The target is a bacterial uracil-DNA glycosylase-like domain-containing protein.

Target sequence: MLEKLKQDIDTCLICNAFLPYSPKPIYQINSNAKILIIAQAPGQITHEKGIPFDDLSGDTLRYWLGVNKEQFYNPNLFAIVPMGFCFPGKGKTGDLPPRKECAPQWHHKIFEHLKNIQLTILIGNYSQEYYLKNAPYKNLTDRVFHYSLFLPEYFPLVHPSPLNFRWHTKNKWFKEEIVPELQKIVAKILLS

Starting nanobody, numbered sequentially rather than by an antibody scheme: EVQLVESGGGLVQPGGSLTLSCAASGFTFPVYIMAWYRQAPGKKRELVAGIIYNGVTIYMDSVKGRFTISRDNAKNSVYLQMNSLRAEDTAVYYCATPRTDSGSSGHVWGQGTLVTVSS

Structure prediction before any mutation:
């Protein structure tokens, strides 16, 4: 069942005409995963490497979660499921948004196999607008500040890109107060 | 091979104190989440305390304020300081870390050390 779904995802051609390269879905799933990370989309480097978060953003994310690479890339602990599985290409100021077709096509099928998830981490605005559209707070900063309202099911995060330094300068409460609480929640789940 | 070796268990009176130690080898200890679990006769093994690489700690409610988990990354060791011990703290205590390999779920466990709290 899950093996067939992986095969279907890996051979997906839905966005082929719109992508800059041949489709290369990049994700991590196993039915035993305890924490689900909903990311945005692979960037250029991730597309080339085939490994999600093997970059400075990933180093930051792992620090916020309180885990090392071996734990993060253990599919029995973490599922990594982007809003768009393939690199969407470059726009004027950065990467294009994730393809809108992708999450509706695949997410519900994946979630049927993820019966052990205790927390879903929503990285960035695309995932949060998709999964929290009917919830309080309409902007990323307010959702992240009020993260406790979304527990135990969801934890909204800012994207871990080092390019977010201005946001961090304005929102020092995130690293000082929220990251330690996230680390405690993640540790409790991984130790369960 | 990953190995966790507990020590420091023994017999202690109610209200007393005891320090457990766990020596770790075979992995890059400083970057791992470490934990103490316990199992009383006839009960499920339960998480007592955990500590991540940067010193952030978690505790089960019944030991909060009485037990302190700590780590010494230079010695690859994790400790459990147990104060104000009660009879219900009697159990085999295990050091653990979550498994790192992709072919398996669960934890790496030590052999356990027995703590008996009785008058």
């Amino acid at each position: 069942m899950l093996e067939k779904l992986k095969q279907d995802i890996d051979t997906c051609l839905i966005c082929n005409a719109f992508l800059p390269y041949s489709p290369k879905p990049i994700y991590q799933i196993n039915s035993n995963a305890k924490i689900l990370i909903i990311a945005q989309a692979p960037g250029q480097i991730t597309h080339e490497k085939g490994i999600p978060f093997d970059d400075l953003s990933g180093d930051t994310l792992r620090y916020w979660l309180g885990v090392n690479k071996e734990q993060f890339y253990n599919p029995n602990l973490f599922a990594i499921v982007p809003m768009g599985f393939c690199f969407p290409g470059k726009g004027k100021t950065g990467d294009l948004p994730p393809r809108k077709e992708c999450a509706p096509q695949w997410h519900h099928k994946i979630f049927e196999h993820l019966k052990n998830i205790q927390l879903t981490i929503l990285i960035g605005n695309y995932s949060q607008e998709y999964y929290l559209k009917n919830a309080p707070y309409k902007n990323l900063t307010d959702r992240v500040f009020h993260y406790s309202l979304f527990l135990p099911e969801y934890f909204p995060l800012v994207h871990p890109s080092p390019l977010n330094f201005r946001w961090h300068t304005k929102n020092k409460w995130f690293k000082e107060e929220i990251v330690p609480e996230l680390q405690k929640i993640v540790a409790k789940i991984l130790l369960s | 091979e990953v190995q966790l070796v507990e020590s420091g268990g023994g017999l202690v009176q109610p209200g007393g104190s005891l320090t457990l130690s766990c020596a770790a080898s075979g992995f890059t200890f400083p970057v791992y989440i470490m934990a103490w679990y316990r199992q009383a006769p006839g009960k499920k093994r339960e998480l007592v305390a955990g500590i991540i690489y940067n010193g952030v700690t978690i505790y089960m409610d019944s030991v909060k304020g009485r037990f302190t988990i700590s780590r010494d990354n230079a010695k690859n060791s994790v400790y459990l300081q147990m104060n104000s011990l009660r009879a219900e703290d009697t159990a085999v205590y295990y050091c653990a870390t979550p498994r790192t390999d992709s072919g398996s779920s669960g934890h790496v466990w030590g052999q356990g050390t027995l703590v008996t709290v009785s008058s």

None of these binders was made or assayed, so every structure and outcome is a computed prediction.

## Design 1: I52L

Per the model, I52L probably impaired recognition of the target. Ile52, in the binder's CDR2, rested against the target's Gln183. Leucine kept that contact and also reached Gly66 and Ala187, so the contacts alone did not explain the loss. The starting nanobody remained the reference, the best design so far and the basis for the next mutation.

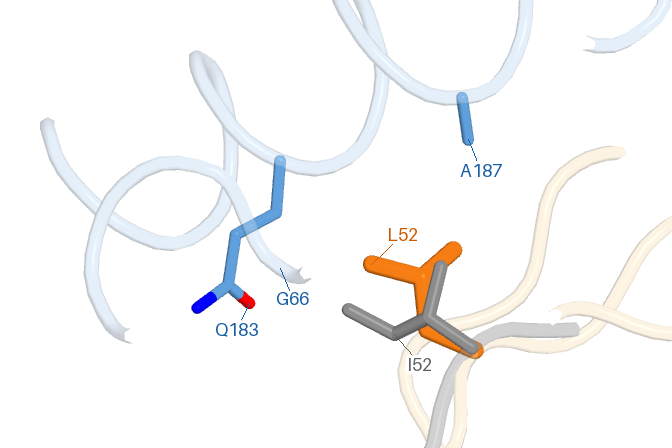
I52L with the old side chain in gray, the new one in orange, and target residues Gly66, Gln183 and Ala187 in blue. Only one of the repeated predictions is pictured each time, with dashes for its possible hydrogen bonds; a bond that most other predictions lack is treated as absent in the text.

## Design 2: S102R

Predicted binding after S102R was about the same. Ser102 in CDR3 only grazed the target's Asn76. Arginine hydrogen-bonded to the target backbone at Tyr73, lay against Pro75 and bonded to Asn76 through its own backbone. These additions brought no clear benefit, perhaps because ordering a long, flexible side chain has a cost. Serine stayed.

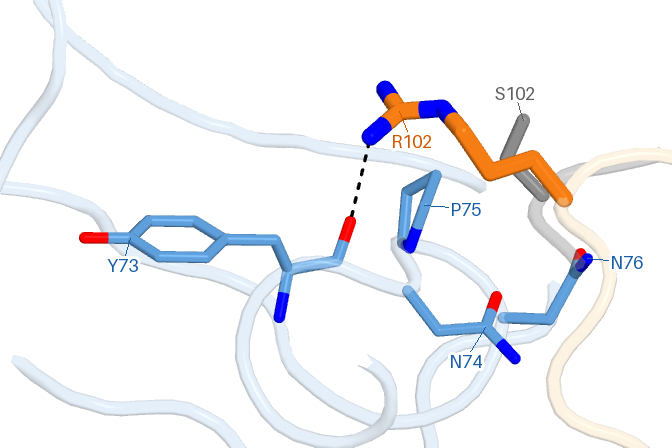
S102R beside target residues Tyr73, Asn74, Pro75 and Asn76.

## Design 3: G50L

The computed verdict on G50L was much worse binding. Gly50 in CDR2 lay just within reach of the target's Leu191, and with leucine there, the complex could not be modelled reliably. The position may have had too little room for a bulky side chain. The reference was unchanged.

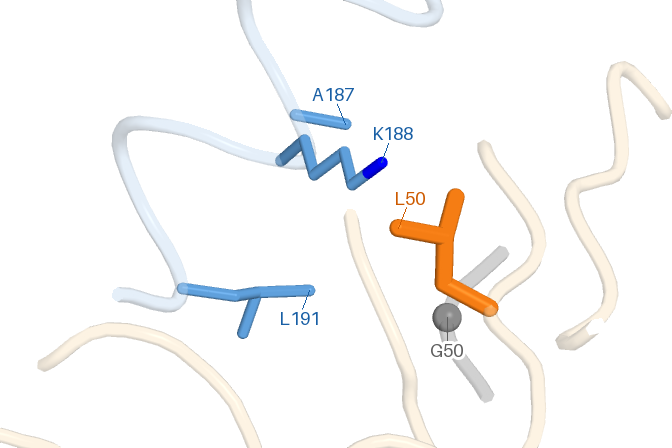
G50L with target residues Ala187, Lys188 and Leu191.

## Design 4: I58E

Once I58E was made, the predicted interaction was severely undermined. The binder's framework residue Ile58 had lain along a target helix, against Lys184, Ala187 and Lys188. Glutamate gave no dependable binding geometry and was dropped. Despite their positive charge, these lysines probably offered their hydrocarbon stems as a packing surface, which would suit isoleucine better than a carboxylate.

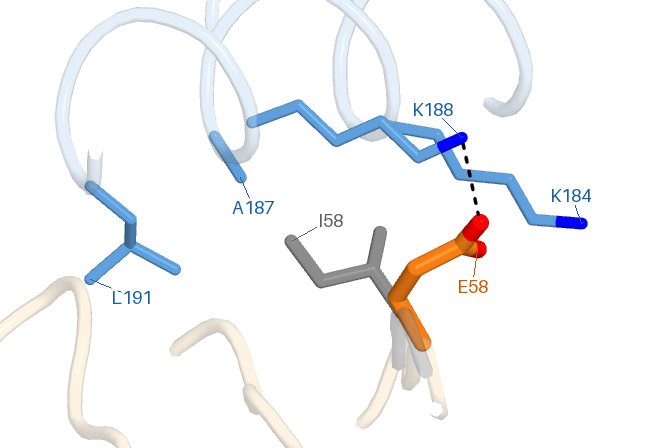
I58E with target residues Lys184, Ala187, Lys188 and Leu191.

## Design 5: H107L

H107L raised the predicted affinity. His107 in CDR3 had touched the target's Leu191 and hydrogen-bonded to its backbone. Leucine kept only the packing, which suggested that a nonpolar neighbour suited Leu191 better than a polar one.

Elsewhere, the binder's Tyr32 traded its hydrogen bond to target Glu70 for packing against Val67 and Asn68. Binder Val31 lost its backbone bond to target Asn68, and binder Ile58 lost touch with target Ala187. This design became the reference.

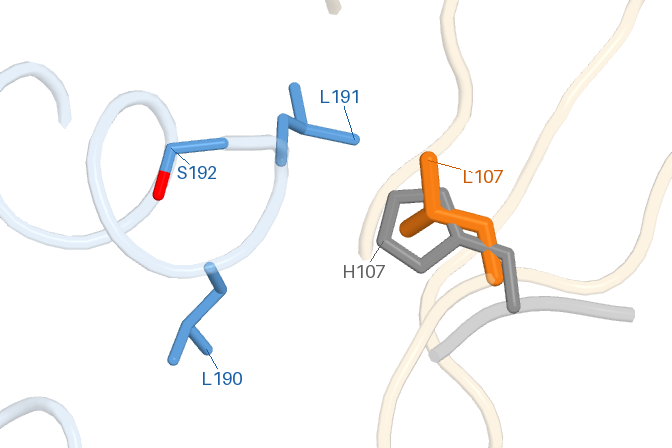
H107L beside target residues Leu190, Leu191 and Ser192.

## Design 6: D101L

According to the model, D101L probably impaired recognition severely. The backbone of Asp101 in CDR3 had hydrogen-bonded to the target's Asn74, whereas leucine found no lasting contact. The backbone bond from binder Ser102 to target Asn76 also disappeared, as did the packing of binder Tyr32 against target Val67. Aspartate may have helped hold the loop in shape, and it was retained.

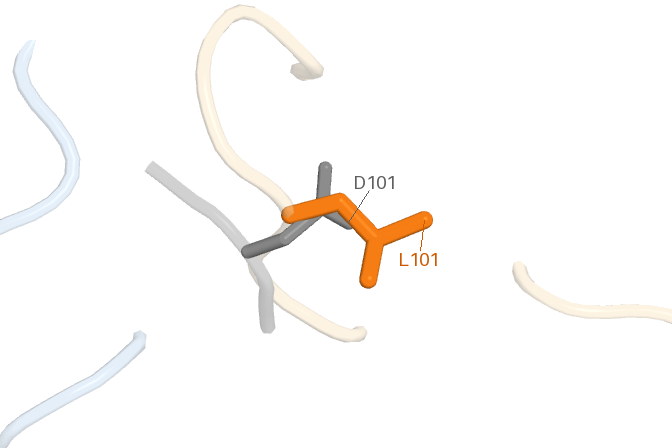
D101L, with no target residue near enough to be drawn.

## Design 7: I52L

Modelled binding after I52L, now added to H107L, was far weaker. Both isoleucine and leucine at this CDR2 site met the target's Gln183 and Ala187, and binder Phe29 gained a contact with target Glu70. Nothing in these contacts accounted for so large a drop. The mutation was discarded.

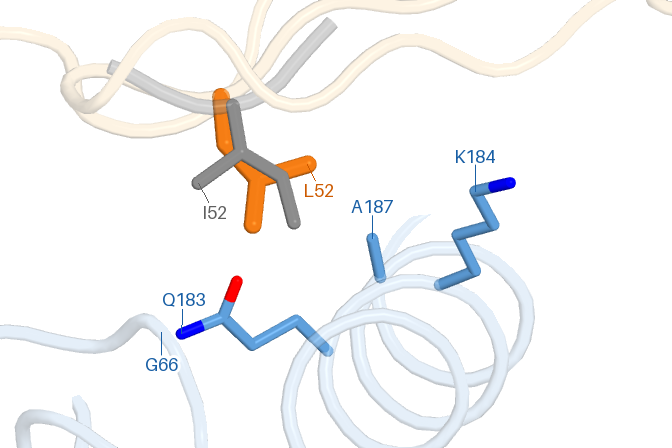
I52L with target residues Gly66, Gln183, Lys184 and Ala187.

## Design 8: L107R

For L107R, the verdict was a large loss of predicted binding. Arginine replaced the CDR3 leucine's packing against target Leu191 with hydrogen bonds to the backbone of Leu191 and Ser192. It also brought a positive charge near the target's Lys34, and repulsion plausibly outweighed those bonds. CDR1 returned to its starting hydrogen bonds, while binder Pro98 lost contact with target Leu190. Leu107 stayed.

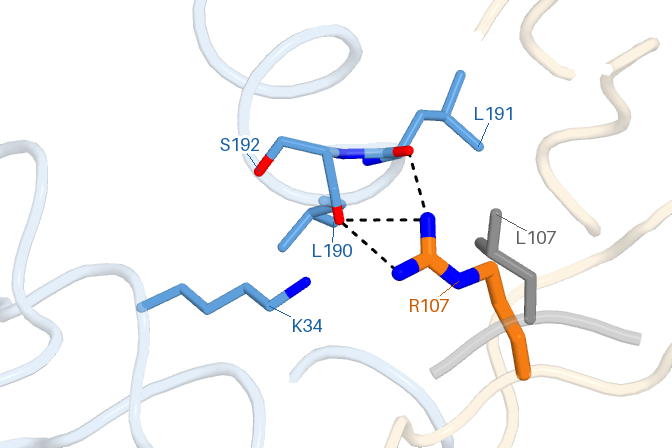
L107R with target residues Lys34, Leu190, Leu191 and Ser192.

## Design 9: G103N

With G103N in place, the computed interaction remained much as in the reference. Glycine and asparagine alike only brushed the target's Asn76, so this CDR3 position seemed to lie at the margin of the interface. The mutation was not carried forward.

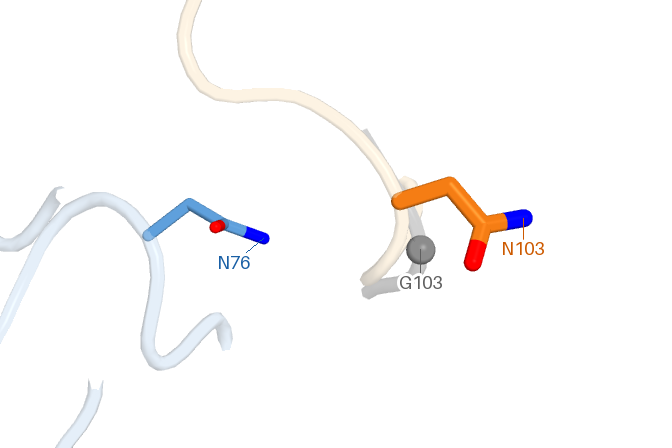
G103N near target residue Asn76.

## Design 10: S105Q

S105Q left the expected affinity roughly level. Ser105 in CDR3 had rested against the target's Asn76, while the longer glutamine touched and hydrogen-bonded to target Asn32 instead. A backbone bond to target Asn74 also passed from binder Asp101 to Arg99. One set of polar contacts apparently substituted for another, and the reference stood.

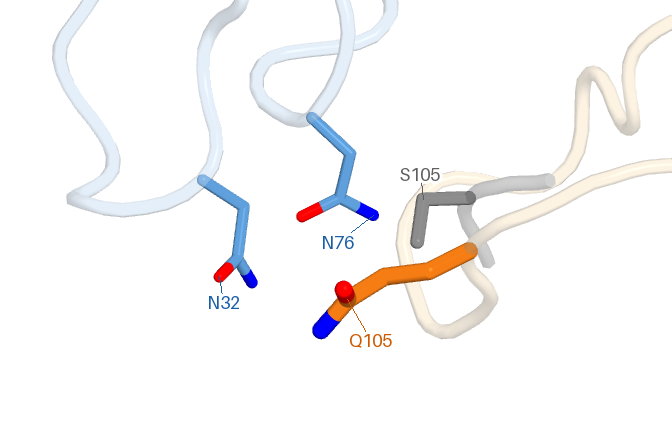
S105Q with target residues Asn32 and Asn76.

## Design 11: I52V

The model indicated that I52V probably weakened recognition. Valine, one carbon smaller, lost the CDR2 isoleucine's contacts with Gln183 and Ala187 on the target helix and touched target Gly66 instead. Both side chains branch at the beta carbon, so that feature alone appeared insufficient. Ile52 was kept.

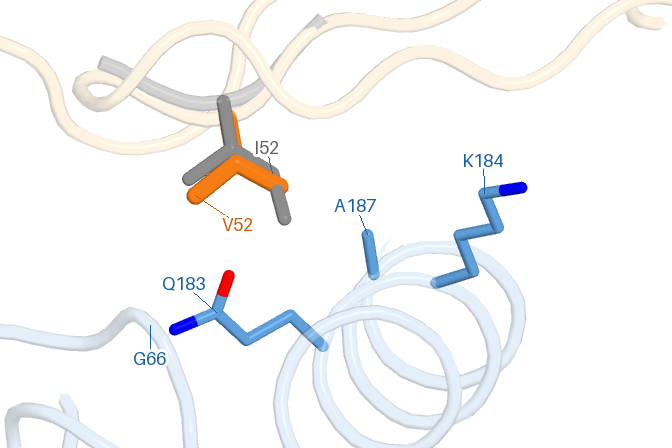
I52V with target residues Gly66, Gln183, Lys184 and Ala187.

## Design 12: I33N

Binding after I33N was predicted to be far weaker. Ile33 in CDR1 had nestled against the target's Ala187, Leu190 and Leu191, and with asparagine no trustworthy complex emerged. An amide on this nonpolar patch would probably shed water without finding good hydrogen-bond partners in return. The reference did not change.

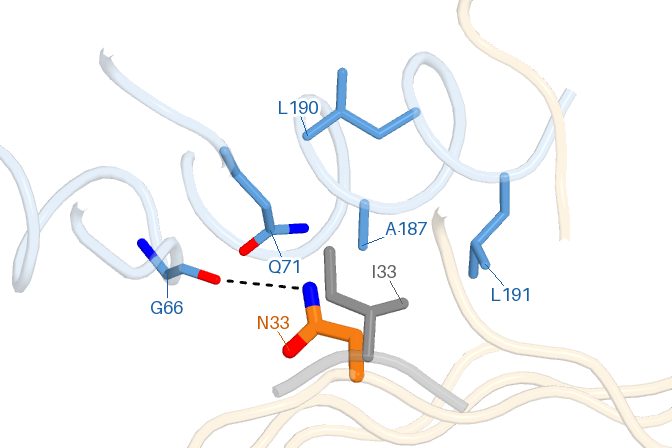
I33N with target residues Gly66, Gln71, Ala187, Leu190 and Leu191.

## Design 13: G50I

The modelled verdict on G50I was worse binding. Where the CDR2 glycine had scarcely reached target Leu191, isoleucine pressed against both Lys188 and Leu191, and binder Phe29 picked up target Glu70. As with leucine at this site, the bulk may have disturbed the close approach of the helix, even though it added contacts. Glycine stayed.

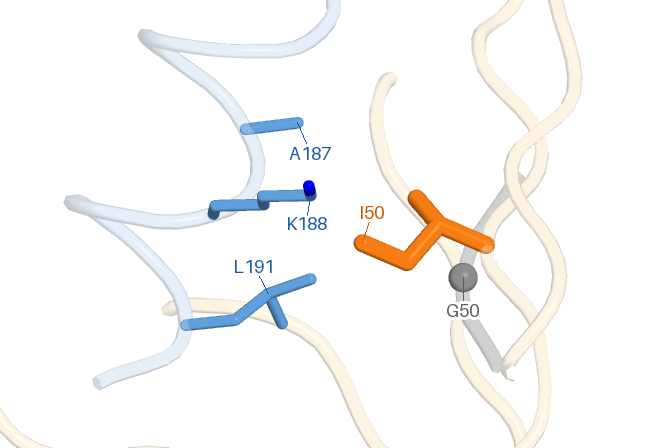
G50I with target residues Ala187, Lys188 and Leu191.

## Design 14: P98I

Once P98I was made, the predicted interaction was strengthened. Isoleucine at this CDR3 position met the target's Leu190 and Leu191, just as proline had. It may have fitted them better or freed the loop's backbone.

Hydrogen bonds also returned from the binder's Val31 backbone, Tyr32 and Tyr53 to the target's Asn68, Glu70 and Tyr63 backbone, respectively. Tyr32 left target Val67 and Asn68, and binder Ile33 left target Leu190. H107L+P98I became the reference.

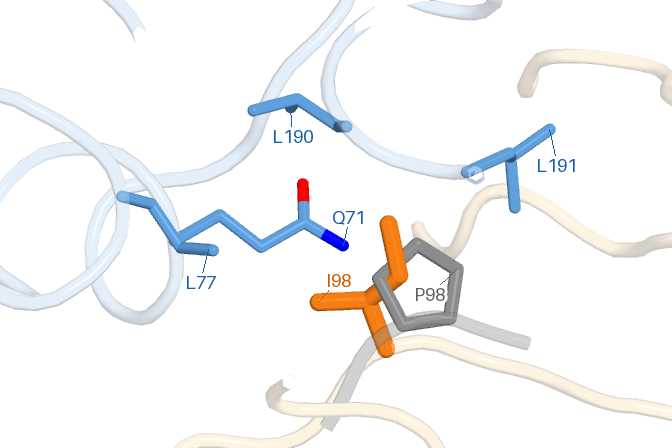
P98I with target residues Gln71, Leu77, Leu190 and Leu191.

## Design 15: I52L

Per the model, I52L probably impaired recognition in the H107L+P98I background. Leucine kept the CDR2 contact with target Gln183 and added Ala187, but the adjacent binder residue Tyr53 lost its hydrogen bond to the backbone of target Tyr63. That loss was not seen in the earlier leucine designs, so a subtler mismatch of shape seemed a likelier common cause. The reference held.

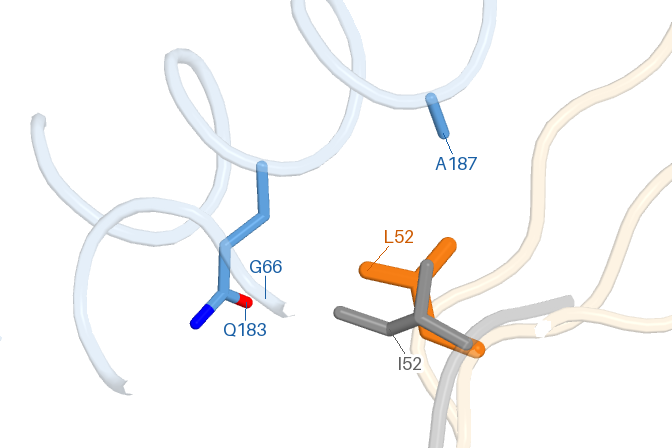
I52L beside target residues Gly66, Gln183 and Ala187.

## Design 16: V31T

Computed binding after V31T was stronger. Val31 in CDR1 had engaged the target's Asn68 through a backbone hydrogen bond. Threonine preserved it, added a side-chain hydrogen bond and packed against the same residue. Exchanging a methyl group for a hydroxyl probably gave the target's amide a partner with little change in shape. V31T joined the reference.

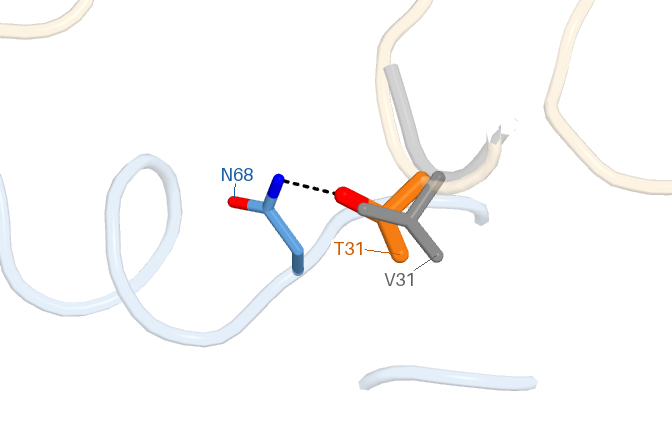
V31T beside target residue Asn68.

## Design 17: I52T

For I52T, the predicted verdict was poorer binding. Threonine gave up the CDR2 isoleucine's packing and merely skimmed target Gln183 and Ala187. Binder Tyr53 lost its hydrogen bond and packing with target Tyr63 and met Val67, while binder Val56 reached target Gln183. The smaller, polar side chain seemed unable to fill isoleucine's place, and it was not adopted.

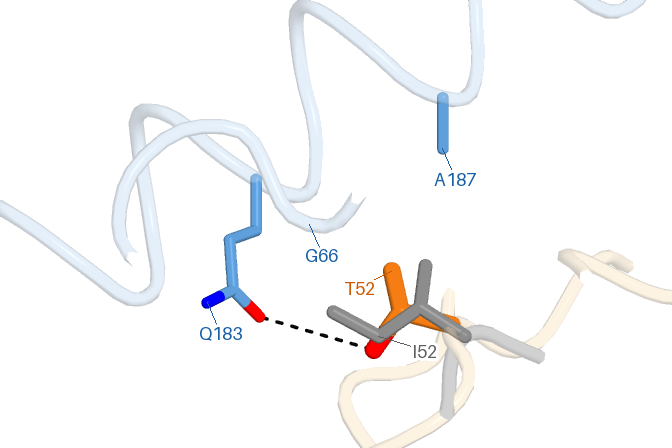
I52T with target residues Gly66, Gln183 and Ala187.

## What the target asked of a binder

The best design overall was V31T+P98I+H107L. It was predicted to bind far better than the starting nanobody, with a confidently modelled interface.

Final sequence: EVQLVESGGGLVQPGGSLTLSCAASGFTFPTYIMAWYRQAPGKKRELVAGIIYNGVTIYMDSVKGRFTISRDNAKNSVYLQMNSLRAEDTAVYYCATIRTDSGSSGLVWGQGTLVTVSS

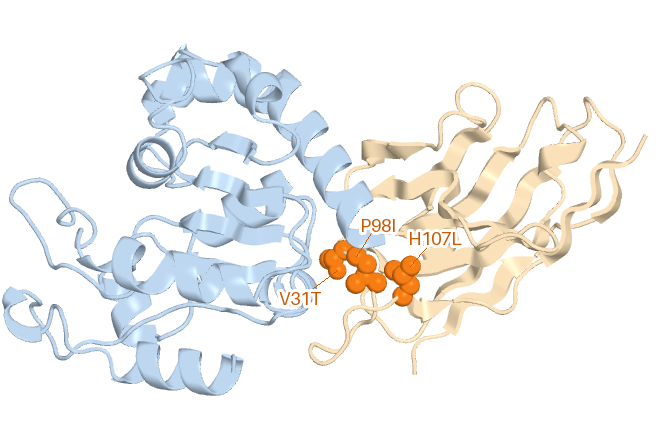
The whole final complex, with the target in pale blue, the binder in pale orange and the side chains of V31T+P98I+H107L as orange spheres.

The predictions favored a largely nonpolar surface against the target's C-terminal helix. The binder's Ile33, Ala35, Tyr37 and Leu47 surrounded target Leu191, with Tyr37 also bonding to its backbone, and binder Ile98 met target Leu190. Binder Ile52, Val56 and Ile58 covered the helix from Gln183 to Lys188. Leucine was preferred at binder position 107, although it showed no steady contact in the final model.

Beside that core, the predictions favored hydrogen-bonding side chains: binder Thr31 for target Asn68, Tyr32 for Glu70, and Tyr53 for the backbone of Tyr63. CDR3 bonded to target Asn74 and Asn76 through its backbone, and the larger side chains tried at binder positions 102, 103 and 105 made little difference.

The modelled results argued against polar or charged replacements for the binder's Ile33 and Ile58, bulk at Gly50, leucine in place of Asp101, and positive charge near the target's Lys34. At binder position 52 they favored isoleucine over leucine, valine and threonine, even where the replacement touched more of the target.